# Mutating a minibinder against a multiubiquitin domain-containing protein

The surface covered by the binder was mostly β-sheet, with a hydrophobic patch of isoleucine and phenylalanine bordered by loops bearing glycines and charged side chains. It belonged to a multiubiquitin domain-containing protein from Sulfurimonadaceae, and the binder was a helical miniprotein of 93 residues. All structures and binding outcomes here were computed, and none was measured.

Target sequence: MSNLENNRDNIPGKEKEFTIIIGANSFIYTEKEISYEKVVELAGVPVGENTMVTVAYERGEHGKSGNLVIGELVKVKEGMFFHVEPTNRS

Starting binder: SELERRRKRLKKKVDKLYNKFDDFFDELEEYEDEKNERFYKEARRLIVRLARLMMKIERKEKLSRRELDEKFDELREISKEFSELVKRYKKAQ

Two binder helices formed the starting interface. Helix 1 ran along the target's charged residues K16, R59, K77 and E78, while helix 2 lay across target I21, S26 and F81. Each trial mutated the incumbent, meaning the best design so far, and was judged against it.

Trial 1. D22E/E37L lengthened a helix 1 aspartate that formed salt bridges with target R59 and K77, and replaced a helix 2 glutamate that grazed target K14. When the pair was introduced, predicted binding weakened, and the starting design stayed. The variant could not be placed reliably on the target, so contacts offered no explanation, and neither mutation could be singled out.

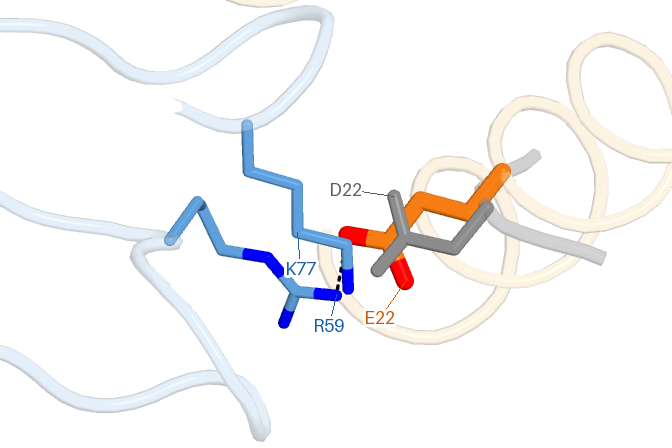
D22E beside target R59 and K77, with the old side chain in gray, the new one in orange and target residues in blue. In every panel, a dashed line is a polar contact in that particular model; only those that persist from model to model count as bonds in the text.

Trial 2. F25V/I47L changed two hydrophobic residues: F25 in helix 1 rested against target E78, and I47 in helix 2 against target G79. The pair was expected to weaken binding greatly and was dropped. No dependable model of the complex emerged. Losing the ring, moving the branch point of the isoleucine, or both may have spoiled the fit around this target loop.

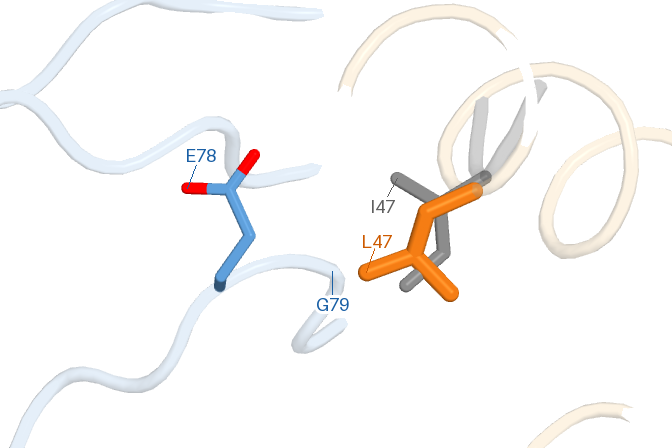
I47L near target E78 and G79, with the variant laid onto the earlier design's pose.

Trial 3. R52H replaced a helix 2 arginine that only brushed target A24 and S26. As a variant of the incumbent, it was predicted to be a stronger binder, and it was carried forward. The histidine packed against target I21 and A24 and hydrogen-bonded to the backbone of target G23 and A24, while binder A51 gained contact with target F81. A compact polar ring probably suited this tight turn better than a long, flexible side chain.

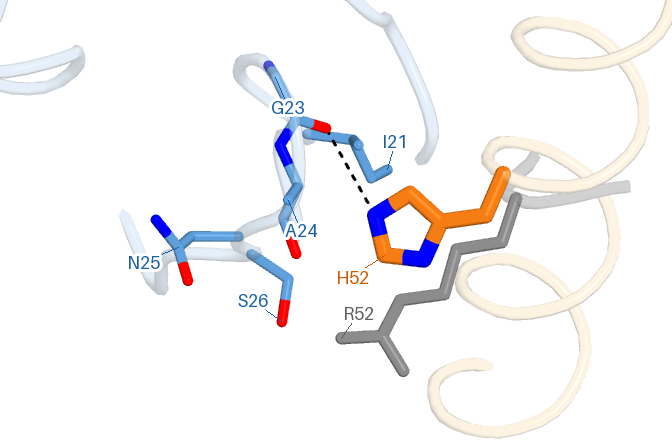
R52H with target I21, G23, A24, N25 and S26.

Trial 4. N19S/A51D altered a helix 1 asparagine that hydrogen-bonded to target R59 and a helix 2 alanine that sat on target I21 and F81. These mutations within the binding region strongly disfavored modelled binding and were discarded. The variant's position on the target was uncertain. Burying a carboxylate against hydrophobic side chains is costly, which made A51D a plausible cause, although shortening N19 could also have mattered.

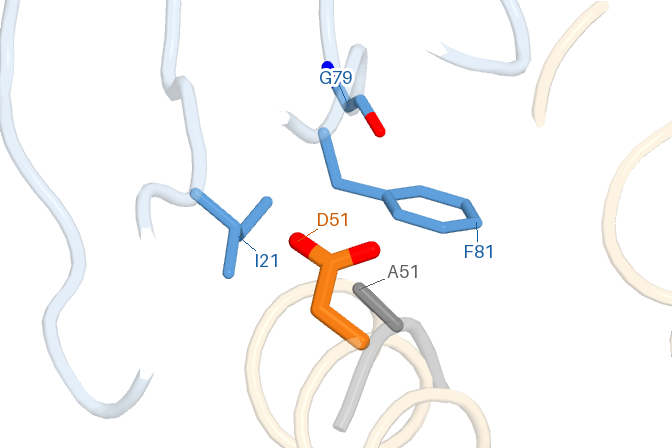
A51D near target I21, G79 and F81, with the variant superimposed on the earlier design's pose.

Trial 5. F25N exchanged the ring lying against target E78 for a small amide. The variant showed far poorer predicted binding and was not kept. It had no well-defined bound arrangement. Since the mutation came alone, this incumbent appeared to depend on the phenylalanine, perhaps for packing against the target or for bracing its own helices.

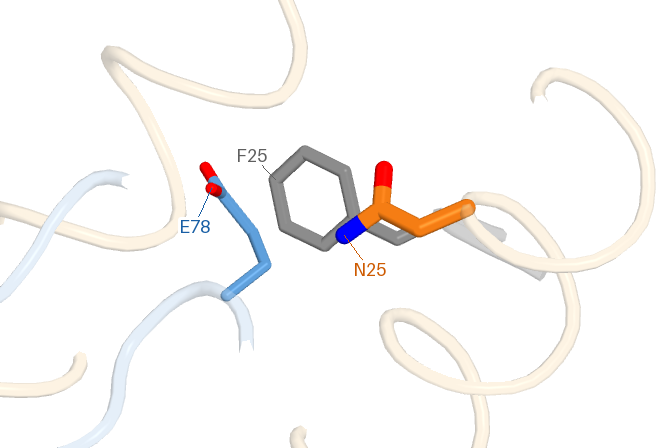
F25N beside target E78.

Trial 6. E32D shortened a glutamate in the binder loop after helix 1, where it made no lasting contact with the target. With this mutation introduced, computed binding stayed about the same, and the incumbent was retained. The aspartate likewise found no steady partner, consistent with a position outside the interface. Binder H52 lost its hydrogen bond to the backbone of target G23, at no evident cost.

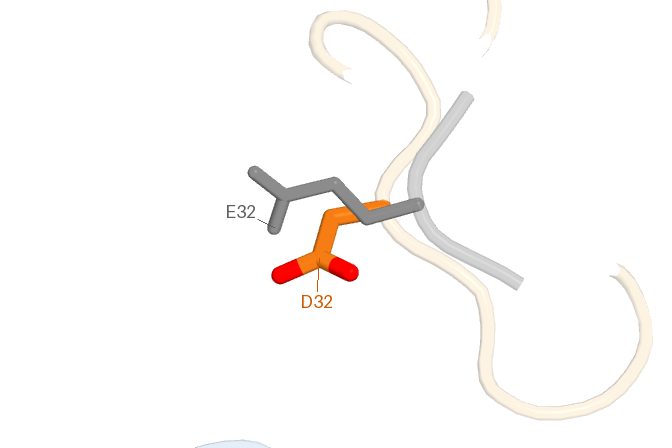
E32D, with no target residue close enough to be drawn.

Trial 7. M55Q replaced a helix 2 methionine that lay across target G23, F81 and H83. It was expected to weaken binding sharply and was rejected. The glutamine only skimmed target G23, and neighboring packing also disappeared: binder V48, A51 and H52 lost their hold on target S26, F81 and I21, respectively. The two side chains are similar in length, so methionine's nonpolar character was probably what kept this stretch of helix seated.

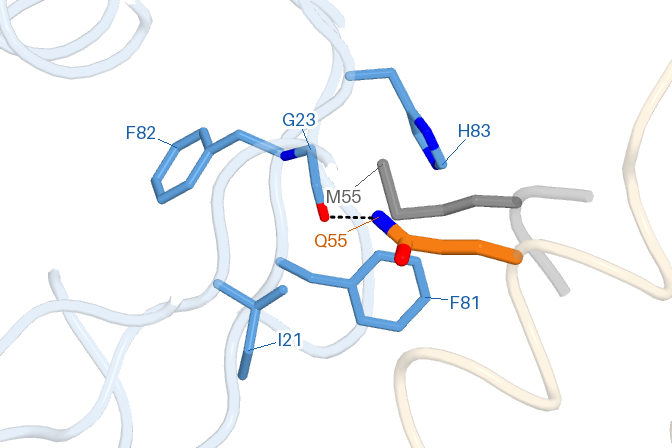
M55Q with target I21, G23, F81, F82 and H83.

Trial 8. D15E/M54I changed a helix 1 aspartate that paired with target R59 and a helix 2 methionine that touched target F81. Relative to the incumbent, the variant was a much weaker binder in the prediction and was set aside. The glutamate hardly reached target R59, whereas the isoleucine still met target F81. The lost salt bridge may have been responsible, but so may the β-branched isoleucine, which fits a helix less comfortably than methionine.

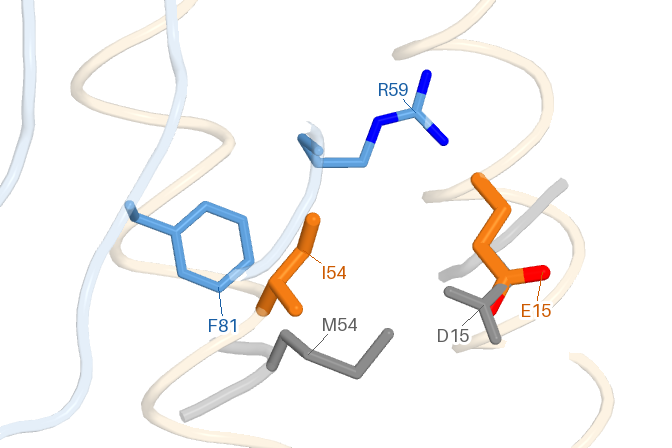
M54I and D15E with target R59 and F81.

Trial 9. D22E, now alone, added one methylene to the aspartate bridging target R59 and K77. This change within the binding region was computed to disfavor binding, so D22 stayed. The glutamate kept both salt bridges and packed against target K77. Binder Y40 also gained a hydrogen bond to target E78, and binder R44 gained packing with target I28. These contacts did not explain the decline, a reminder that a busier interface need not be a better one.

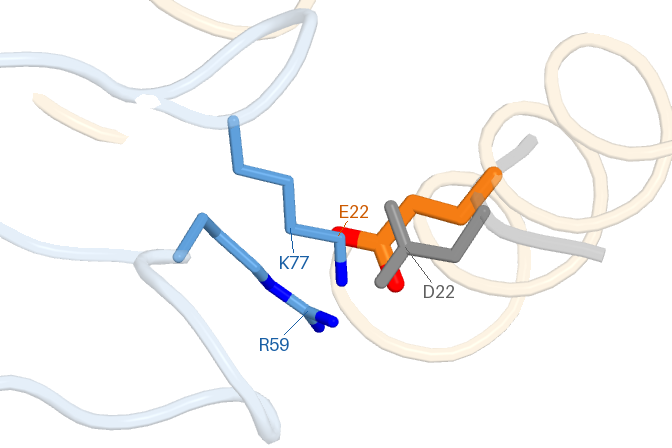
D22E with target R59 and K77.

Trial 10. Y18K/F25N removed two aromatic rings from helix 1. Y18 had leaned on target R59 and F81 and hydrogen-bonded to the backbone of target G79, while F25 had covered target E78. The variant showed much poorer modelled binding and was abandoned. No trustworthy placement was found. F25N had already been damaging in this incumbent, so any added cost of a lysine near positively charged target R59 remained unknown.

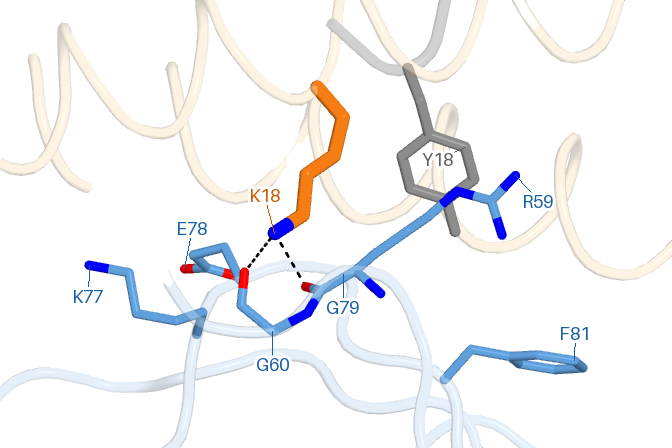
Y18K among target R59, G60, K77, E78, G79 and F81.

Trial 11. E32D/L50D combined the earlier loop mutation with an aspartate in place of a helix 2 leucine; neither original residue touched the target consistently. When both were introduced, predicted binding improved, and the variant became the incumbent. D50 formed a salt bridge with target R59, and D32 lightly touched target K14. Binder Y18 moved its hydrogen bond from the backbone of target G79 to that of E78, and its packing from target F81 to G79. Binder I47 gained contact with target E78, while binder N19 lost its bond to target R59. Because E32D alone had been neutral, the new salt bridge was the likelier source of the gain.

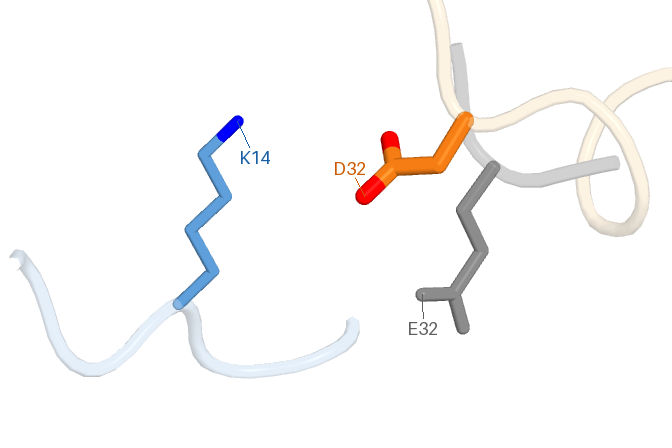
E32D beside target K14.

Trial 12. F25N/K91A again removed the ring on target E78, along with a helix 3 lysine that had no regular target contact. The pair was expected to leave binding essentially as it was, and it was not adopted. N25 made only glancing contact with target E78, A91 stayed clear of the target, and binder I47 lost its packing against target G79. The contrast with trial 5 suggested that the D50 salt bridge had made the ring more dispensable, though compensation by K91A could not be excluded.

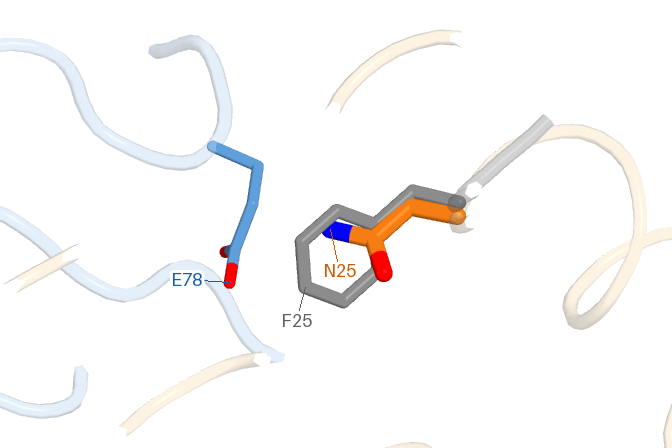
F25N next to target E78.

Trial 13. R44Y/H52Y put tyrosines at two helix 2 positions, where R44 had paired with target E17 and H52 had rested on target A24. As a variant of the incumbent, this was a far weaker predicted binder and went no further. Its binding geometry was unresolved. Tyrosine could not supply the arginine's charge and may have been too large for the histidine's niche, but the two effects were not separated.

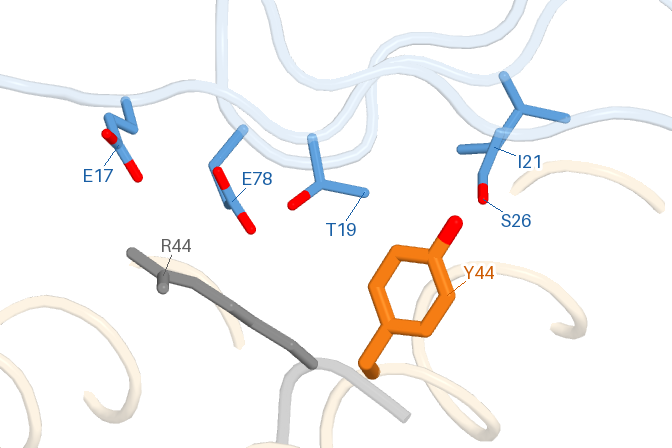
R44Y with target E17, T19, I21, S26 and E78.

Trial 14. E29K/R44G changed the partners of two adjacent target residues: E29 in helix 1 formed a salt bridge with target K16, and R44 with target E17. Together, these mutations in the binding region disfavored computed binding, and the incumbent stood. K29 placed a positive charge near target K16, and G44 scarcely touched target T19. The loss of both ion pairs was a reasonable explanation, and glycine may also have loosened helix 2.

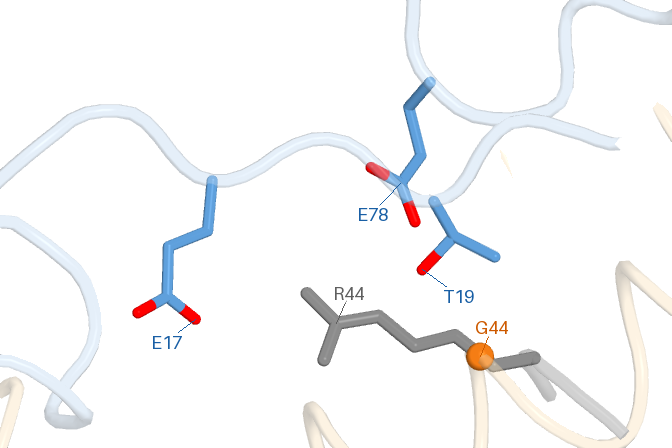
R44G with target E17, T19 and E78.

Trial 15. R44H/A51Y replaced the arginine paired with target E17 and the alanine tucked against target I21 and F81. The variant showed far poorer binding in the model and was discarded. It settled into no convincing complex. A tyrosine probably needed more room than the alanine's site offered, while a shorter, mostly neutral histidine was unlikely to preserve the salt bridge.

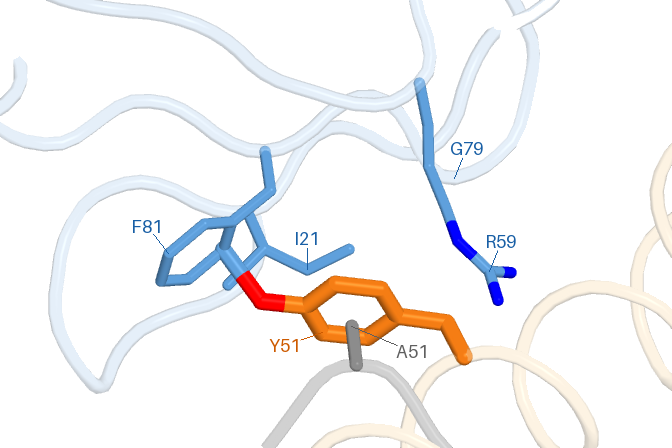
A51Y with target I21, R59, G79 and F81.

Trial 16. E29Y/K90R replaced the glutamate paired with target K16 and a helix 3 lysine that made no persistent target contact. Once these were introduced, predicted binding improved, and both were carried forward. Y29 packed against target K16 and hydrogen-bonded to the backbone of target E17, while R90 remained off the interface. A ring lying along the lysine's hydrocarbon chain may have been worth more than an exposed salt bridge, although E29Y was never tested alone.

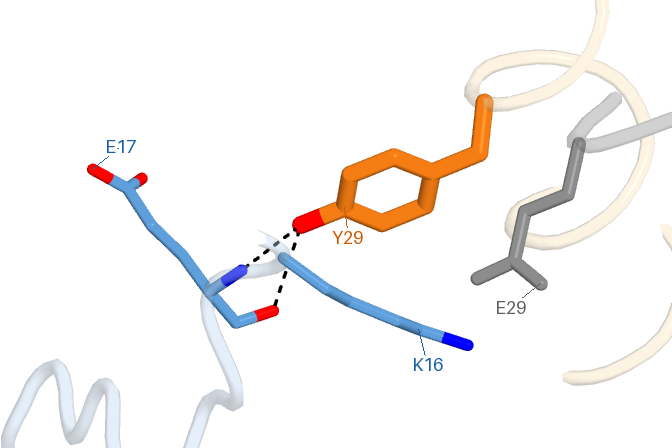
E29Y with target K16 and E17.

Trial 17. A51R put a long, charged side chain in place of the methyl group facing target I21 and F81. It was expected to weaken binding severely, and the alanine was kept. No reliable bound structure was obtained. Together with the aspartate and tyrosine variants, each of which carried a second mutation, this suggested a close, nonpolar site with little room for bulk or charge.

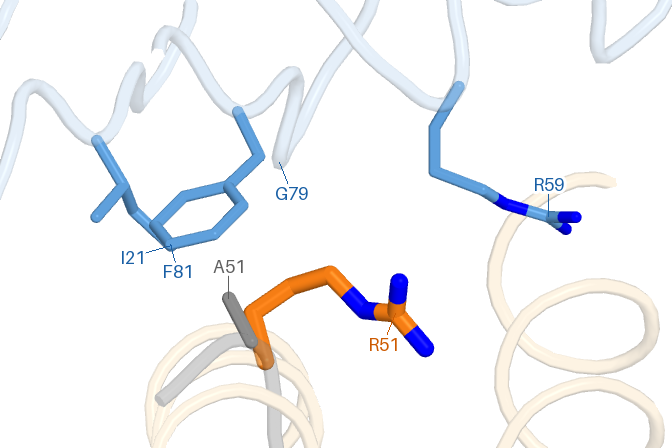
A51R with target I21, R59, G79 and F81.

The best design overall came from trial 16 and carried E29Y/E32D/L50D/R52H/K90R. It was predicted to bind far better than the starting design, with a confidently modelled interface.

Final binder: SELERRRKRLKKKVDKLYNKFDDFFDELYEYDDEKNERFYKEARRLIVRDAHLMMKIERKEKLSRRELDEKFDELREISKEFSELVKRYRKAQ

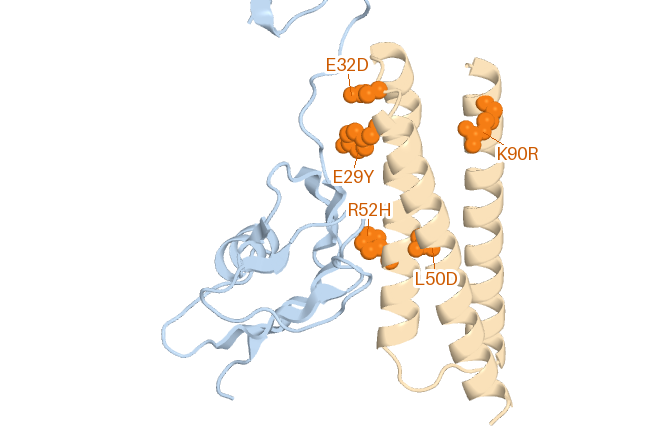
The whole final complex, with the target in pale blue, the binder in pale orange and side chains that differ from the start as orange spheres.

At the center of this interface, the predictions favored a nonpolar helix 2 face over target I21 and F81, with a small alanine at binder position 51 and methionines at 54 and 55. Beside it, they favored histidine at 52 to engage the backbone of the target's G23–A24 turn. Binder Y18, F25 and I47 covered the target's E78–G79 loop, although the need for F25 depended on the rest of the sequence.

Around the rim, the predictions favored aspartates at binder positions 15 and 50 for target R59, aspartate at 22 for target K77, arginine at 44 for target E17 and tyrosine at 29 against target K16. The clearest things to avoid were a large or charged residue at 51, a polar one at 55 and a longer acid at 22. Every variant lacking binder R44 also had poorer predicted binding, though always in the company of another mutation.